Side-chain choices in a minibinder against a gluconate 2-dehydrogenase subunit 3 family protein

The target is a gluconate 2-dehydrogenase subunit 3 family protein from Alphaproteobacteria.

Target sequence: MSKPATAKLSADDRAIFGAIADFLVPKTAKMPAATEVGVAAGGIDDVLKFRPDLIEDFHRGLEKAKGLTGAKAAELLFETDKDAFGAVSLAASGAYYMSPKVRQIIGYPGQESLTYDNHETPDYLTNGMLERVARRGPTYKPTPR

Starting binder sequence: SREEYLERLSQQTAMAVYQGESPEVILDLLERIIEGSTVREVRKSFLRFNELFIEIIDFNENN

The two are predicted to dock like this:
């Protein structure tokens, strides 16, 4: 069964996806659950727009997941249809970590001002895991001769 | 090993999200983590991402 390129999702589809997504990314003390940041409301539509190749596997996964809890759906898909499991898992995590709400929690913890500074640290190196490389100031270069 | 691979990917992915990389980059990194993973491993990887982000946020706020 083929779907349009943008993949129209029914309310039932979104509920099924949300249950799986909340199982994969549950609420914790400092991070919201997947549905709390809109993965099933609008986030999934954005993911399928960027990765239309996932659409068939994604829909097949939701059909197999009908009537199951999110946990049981995830296990069933992994055991019987790894491509569908992969598509649903990627959609859930992609929608979550690209959501404006999650990005706001991660990138703007409420004290962060503008990202530029006078020490010429680029935005992607300011506090990042690559900052170690930029901090190594004395680069030892071989001199000729 | 697979554990070292997933840890390296998790750090790369957390950095990519934190830096606001393109959807194509973020989705590619997430897909690599999911590839070959069981349900338990996928959940553990996503929890690991959230731990890394919280550690960065807590470190910046406390230092």
């Amino acid at each position: 069964m083929s779907k349009p390129a943008t993949a129209k999702l029914s309310a039932d589809d979104r509920a099924i996806f949300g249950a799986i997504a909340d199982f994969l990314v549950p609420k914790t003390a400092k991070m919201p659950a997947a549905t709390e940041v809109g993965v099933a409301a609008g986030g999934i539509d954005d993911v399928l727009k960027f990765r239309p190749d996932l659409i068939e596997d994604f829909h097949r996964g939701l059909e197999k997941a009908k009537g199951l809890t999110g946990a049981k759906a995830a296990e069933l898909l992994f055991e019987t249809d790894k491509d569908a499991f992969g598509a649903v898992s990627l959609a859930a995590s992609g929608a979550y970590y690209m959501s404006p709400k999650v990005r706001q929690i991660i990138g703007y913890p409420g004290q962060e001002s503008l990202t530029y500074d006078n020490h010429e640290t680029p935005d992607y190196l300011t506090n990042g895991m690559l900052e170690r490389v930029a901090r190594r100031g004395p680069t030892y270069k071989p001199t000729p001769r | 090993s697979r554990e070292e691979y997933l840890e390296r990917l998790s750090q790369q992915t957390a950095m990519a999200v934190y830096q606001g990389e393109s959807p194509e980059v973020i989705l590619d990194l997430l897909e690599r983590i999911i590839e070959g993973s069981t349900v338990r491993e996928v959940r553990k990887s996503f929890l690991r991402f959230n731990e890394l982000f919280i550690e960065i946020i807590d470190f910046n706020e406390n230092n």

Every structure and binding outcome here is predicted by computation, and none is measured.

Compare a binder carrying I54→K, I56→M and D58→E with the starting design: which is predicted to bind more tightly? The variant, by a wide margin, and it becomes the incumbent, the design on which further mutations are made. All three sit on helix 3. Position 54 moves from the target's K30 and M31 to A29 and K30, and position 56 from target M129 to L130. As the binder resettles, its salt bridge to target K30 passes from position 58 to E61, and its L47 and I57 reach target P26 and K30, respectively. Lysine may suit this partly polar loop better than isoleucine, but no mutation can be credited alone.

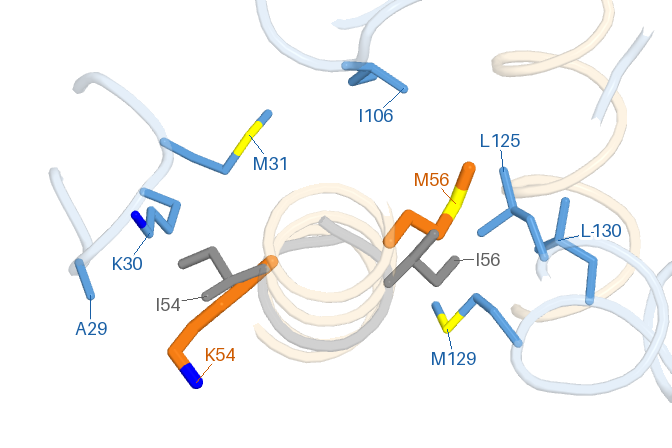
I54→K and I56→M near target A29, K30, M31, M129 and L130, with old side chains gray, new ones orange and target residues blue. Here and below, any dashes link polar atoms that lie close in one sampled model; a bond that most other predictions lack is treated as absent in the text.

Does Y5→E strengthen the binder's predicted hold on the target? No, it stays roughly where it was, and the incumbent is kept. Neither tyrosine nor glutamate makes lasting contact from this helix 1 position, which probably explains why the added charge matters so little.

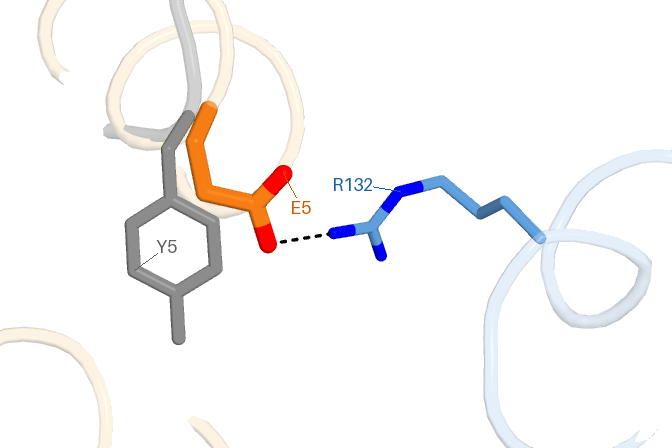
Y5→E with target R132, the old binder overlaid on the new pose.

Were the binder to carry E35→R, R43→M and N63→F, how would it fare against the incumbent? Likely far worse, so these are dropped. Loop positions 35 and 63 engage the target neither before nor after. On helix 3, methionine still lies against target F23 and L24, but cannot donate arginine's hydrogen bond to the F23 backbone, and the binder shifts. That bond is the natural suspect, although the other mutations may contribute.

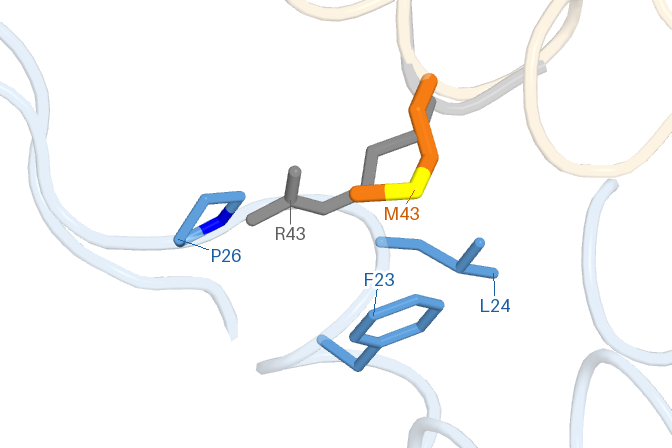
R43→M beside target F23, L24 and P26.

Which should bind more tightly, the F59→W variant or the incumbent? Neither; they look equivalent in the prediction, and F59 stays. The larger ring on helix 3 keeps target L125 and adds Y124, while binder R48 comes near the likewise positive target R136. Repulsion may offset the extra packing, or both may be minor.

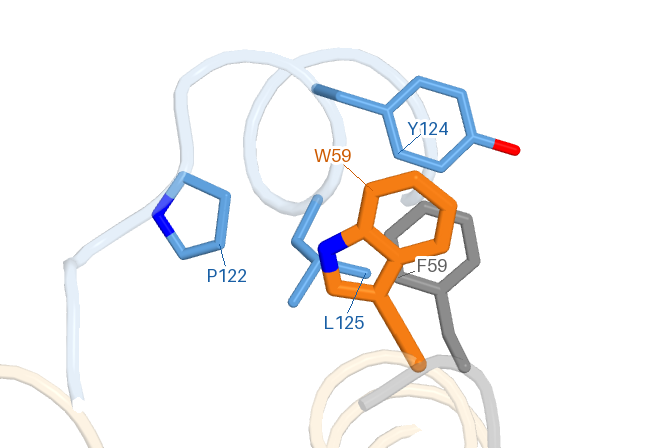
F59→W beside target P122, Y124 and L125.

Does F46→I tighten modelled binding? No, it is about unchanged, and F46 is retained. Isoleucine preserves this helix 3 position's contacts with target L24 and V25, but the S93 contact and a backbone hydrogen bond to Y97 disappear. Binder I26 also leaves target M98. A smaller hydrophobic side chain seems sufficient here.

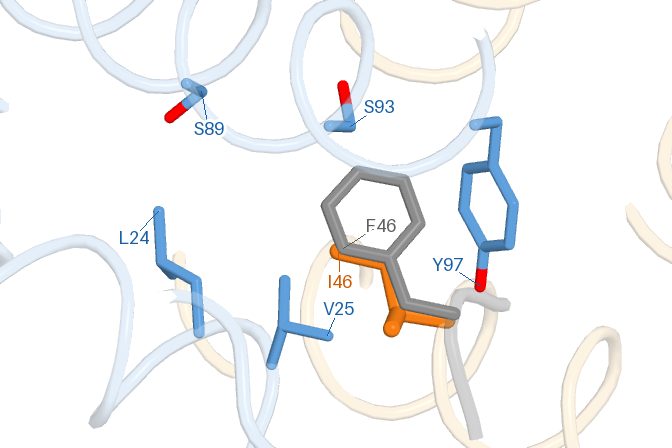
F46→I among target L24, V25, S93 and Y97.

How would a binder with E31→D, R43→E and I57→V fare? Likely far worse than the incumbent, which stands. Aspartate on helix 2 keeps the salt bridge to target R51 and the contact with L90. Glutamate at 43 loses target L24 and the bond to the F23 backbone, while valine at 57 keeps target I106 but gives up K30 and I105. The binder moves, and its K54 leaves target A29. Position 43 is again suspect, though reduced packing at 57 could also matter.

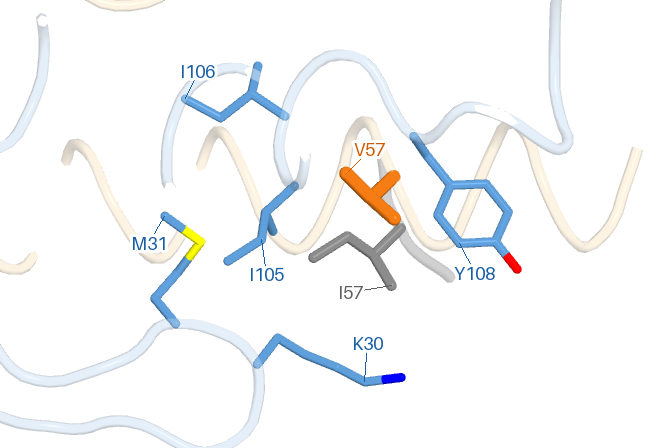
I57→V near target K30, I105 and I106.

Set the L30→Q variant beside the incumbent: which has the stronger predicted binding? The incumbent, by far, so leucine stays. Both side chains reach from helix 2 to target S93, and glutamine even adds a hydrogen bond to it. Yet the pose changes, separating binder I26 from target M98 and breaking the backbone hydrogen bond between binder F46 and target Y97. F46→I tolerates those same losses, so the likelier cost is burying a polar amide, which one hydrogen bond may not repay.

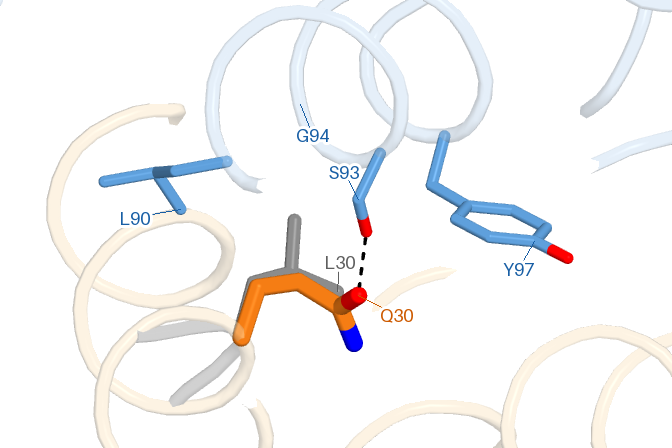
L30→Q among target L90, S93, G94 and Y97.

Do Y5→K, R32→Y and T38→Y improve the binder's grip? No, predicted binding gets much weaker, and none is kept. Positions 5 and 32 have no stable target partner in either design, and loop position 38 meets target F78 as either threonine or tyrosine. The binder shifts, but the contacts do not explain the loss.

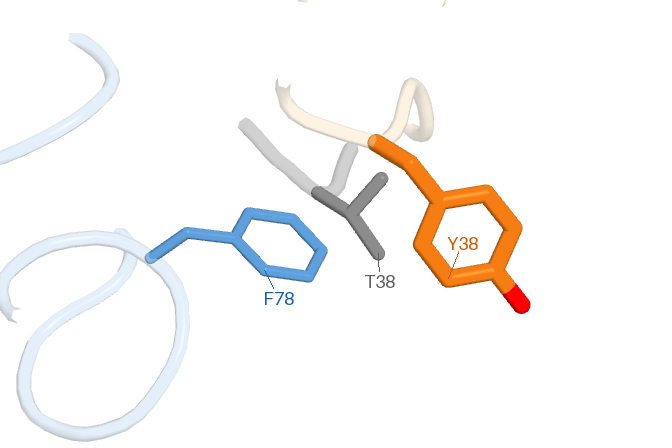
T38→Y beside target F78.

Were S1→V, G20→E and I26→W introduced, how would the binder compare with the incumbent? Likely far worse, and the set is discarded. Position 1 stays off the target, and loop position 20 merely grazes it, at Y108 before and R103 after. On helix 2, tryptophan at 26 reaches target G94 and Y97 as well as M98. The binder is displaced: its L27 loses target M98, its F53 loses target M31, and its F46 loses the backbone bond to target Y97. The big ring may crowd its neighbours, though it is not tested alone.

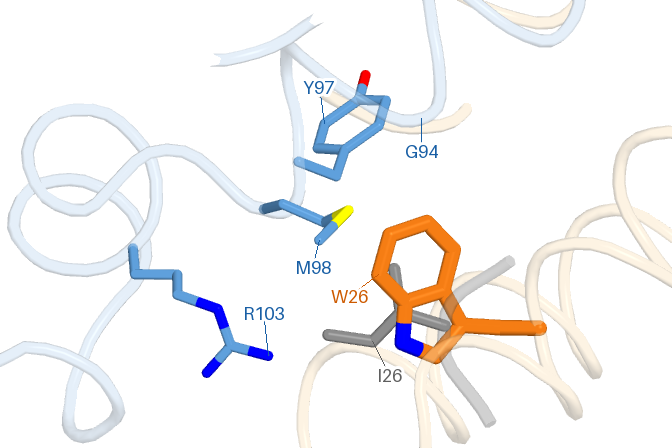
I26→W among target G94, Y97, M98 and R103.

Between the incumbent and a variant with G20→S, R32→E and V39→F, which is expected to bind better? The incumbent, which carries on. Serine at 20 only brushes target R103 and Y108, and position 32 remains unengaged. On helix 3, phenylalanine at 39 meets the same target residues as valine: F23, A74, E75, F78 and F85. The pose shifts, however, and binder I26 leaves target M98, binder T38 leaves target F78, and binder R43 loses its hydrogen bond. Perhaps valine already fills this pocket.

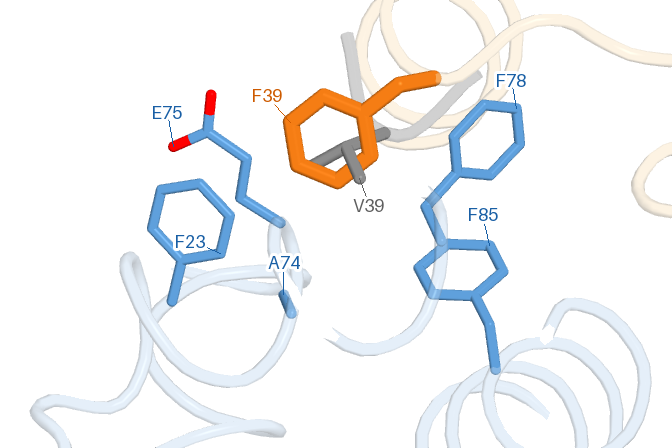
V39→F among target F23, A74, E75, F78 and F85.

Do R32→Y, E55→F and M56→W strengthen binding? No, it is predicted to weaken, and the incumbent remains. Positions 32 and 55 find no steady partner either way. Tryptophan at 56 gives up methionine's contact with target L130 and gains none as the binder moves. A flexible chain may fit there more easily than a rigid ring, although the mutations cannot be separated.

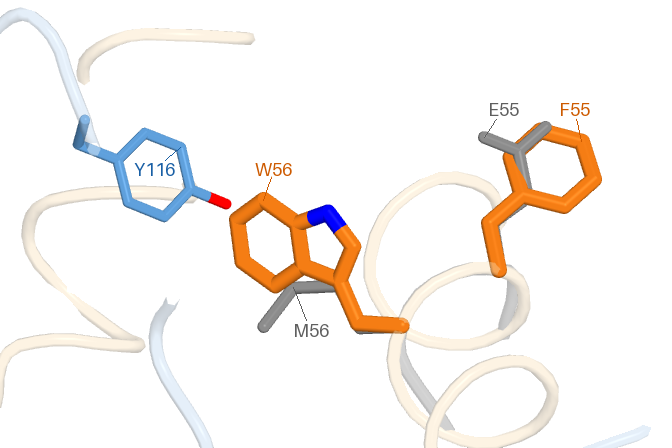
M56→W and E55→F with target Y116, the old binder overlaid on the new pose.

How would the binder fare with K54→Y alone? Likely worse than the incumbent, so lysine stays. Tyrosine keeps target K30 but loses A29. In the altered pose, binder F59 gains target V133, but binder F53 leaves target M31, and both the packing of binder I57 and the salt bridge of binder E61 with target K30 vanish. The ring appears to unseat this stretch of helix 3 from the target loop.

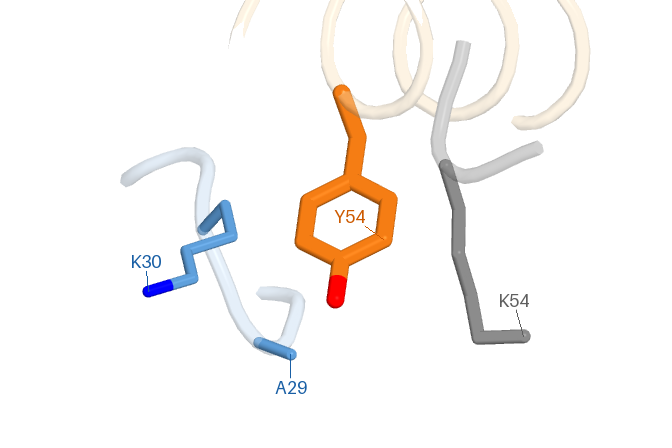
K54→Y beside target A29 and K30.

Compare the F49→I variant with the incumbent: which is modelled to bind more tightly? The variant, which becomes the new incumbent. Either side chain rests against target Y97 from helix 3, but with isoleucine the binder resettles and its L30 reaches Y97 too. The gain belongs to this one mutation, plausibly because a smaller hydrophobic group lets helices 2 and 3 close around the tyrosine.

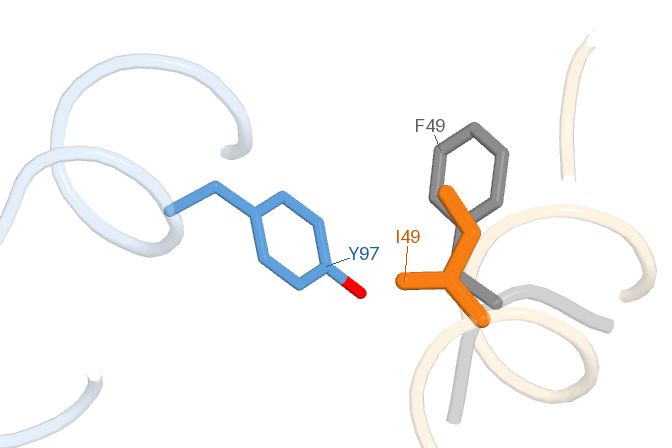
F49→I beside target Y97.

Do E24→Y, E55→M and E61→D give a firmer predicted hold? No, it is much the same, and they are left behind. Methionine at 55 gains a hydrophobic contact with target V133. Tyrosine at 24, on helix 2, only skims target F50, where glutamate packed, and the shorter aspartate at 61 loses the salt bridge to target K30. The effects may cancel, or each may be small.

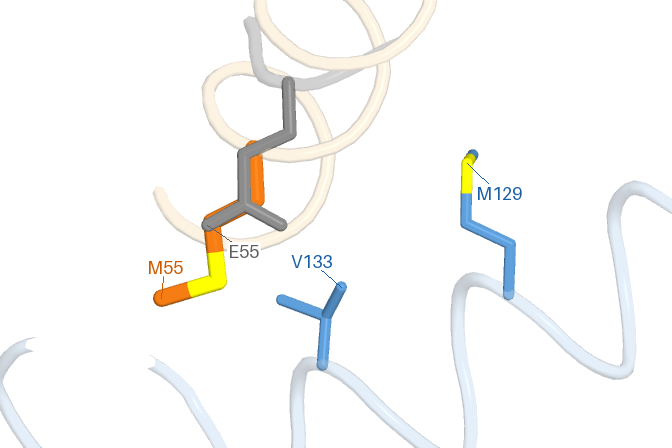
E55→M near target M129 and V133.

Were the binder to carry L30→M, R43→V and K54→V, where would it stand? Likely below the incumbent, which is retained. Methionine at 30 keeps target S93 and Y97. Valine at 43 keeps target F23 and L24 but lacks the hydrogen bond, and valine at 54 loses target A29. Target K30 gains a salt bridge from binder E58 and loses contact with binder I57. Either valine could be responsible, since each replaces a long polar side chain with a short nonpolar one.

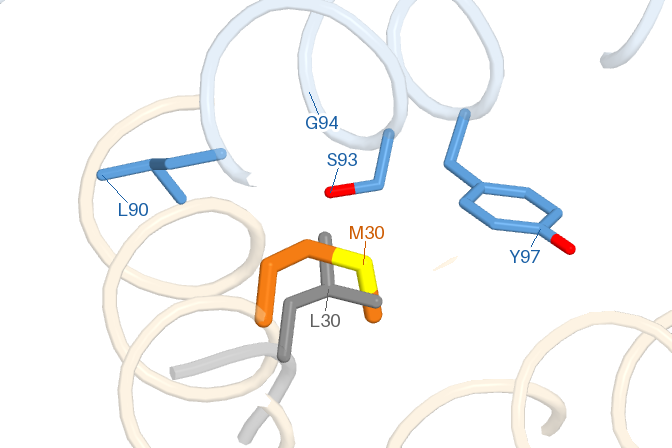
L30→M among target L90, S93, G94 and Y97.

Which is the tighter predicted binder, the E24→D variant or the incumbent? Neither stands out, so E24 remains. Aspartate preserves both the negative charge and the contact with target F50, suggesting that glutamate's extra length is unnecessary.

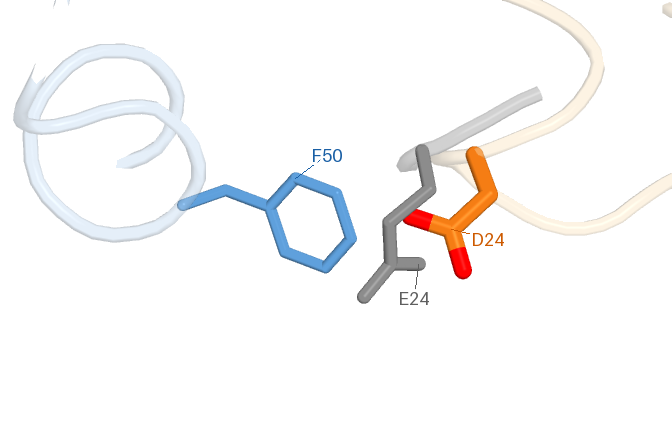
E24→D beside target F50.

Does I34→E increase computed affinity? No, it stays about level, and I34 is kept. Isoleucine on helix 2 lies against target S89 and L90, whereas glutamate meets G86, in a shifted pose that parts binder I26 from target M98. This position may be exposed enough for a charged tip to remain in water.

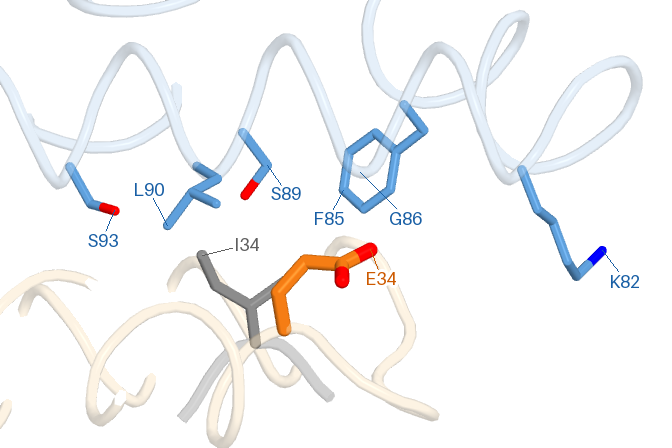
I34→E near target G86, S89 and L90.

How would a binder bearing R32→Q, N50→Q and K54→E perform? Likely on par with the incumbent, which stays. Binder R32, on helix 2, touches target T143 in the incumbent and bonds to its backbone; glutamine does neither. On helix 3, glutamine at 50 preserves the hydrogen bonds to target Y96 and Y97. Glutamate at 54 bonds to target T28 and the backbone of A29 and K30, and binder M15 gains target L125. The tolerated charge reversal suggests that polarity and flexibility matter more at 54 than a positive charge.

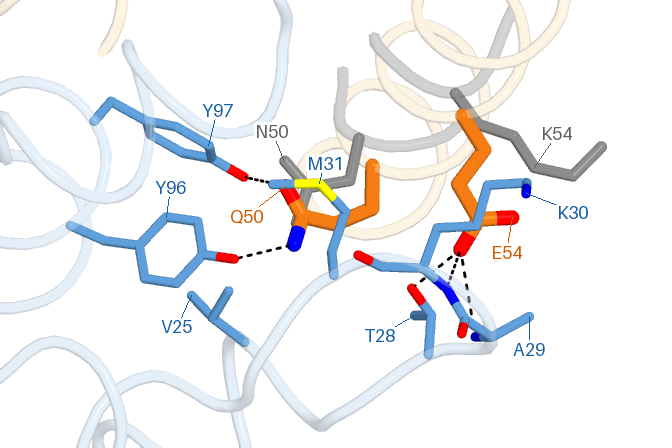
N50→Q and K54→E near target T28, A29, K30, M31, Y96 and Y97.

Set the N60→D variant against the incumbent: which is expected to hold the target better? Neither; they look alike, and N60 is retained. Asparagine on helix 3 scarcely reaches target I106, and aspartate has no lasting contact, so there is probably little to lose. Binder I57 also slips off target I106 without evident cost.

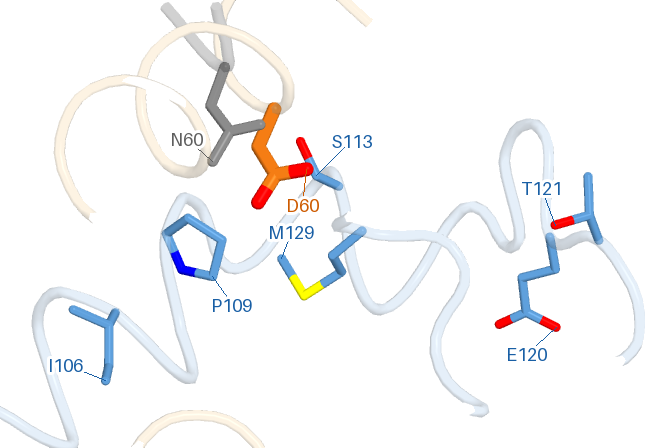
N60→D with target I106, P109, T121 and M129.

The best design overall carries F49→I, I54→K, I56→M and D58→E. It is predicted to bind far better than the starting design, and its interface is modelled with confidence.

Final binder sequence: SREEYLERLSQQTAMAVYQGESPEVILDLLERIIEGSTVREVRKSFLRINELFKEMIEFNENN

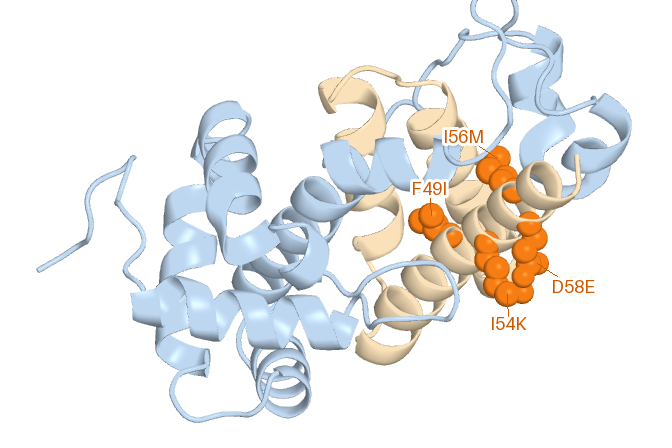
The final complex, with the target pale blue, the binder pale orange and side chains that differ from the start as orange spheres.

The predictions favor a hydrophobic face on binder helices 2 and 3, with side chains sized to fit. Binder I26, L27, L30, I49 and F53 cover the target surface around L90, S93, Y97 and M98, while binder V39 sits among target F23, F78 and F85. Single mutations give the firmest lessons: leucine is strongly preferred to glutamine at 30, isoleucine is preferred to phenylalanine at 49, and either isoleucine or phenylalanine serves at 46.

Around that face, the predictions favor arginine at 43, bonded to the target's F23 backbone; every variant replacing it fares worse, though always alongside other mutations. They also favor a long polar residue at 54 beside target A29 and K30. The best-ranked designs keep an amide at 50 for target Y96 and Y97, an acid at 31 for target R51, and methionine at 56 for target L130. Binder positions 5, 24, 34, 59 and 60 each accept a substitution with little predicted effect. The choices to avoid are glutamine at 30 and tyrosine at 54 and, less certainly because they appear only in combinations, bulky aromatic rings at 26, 38, 39 and 56.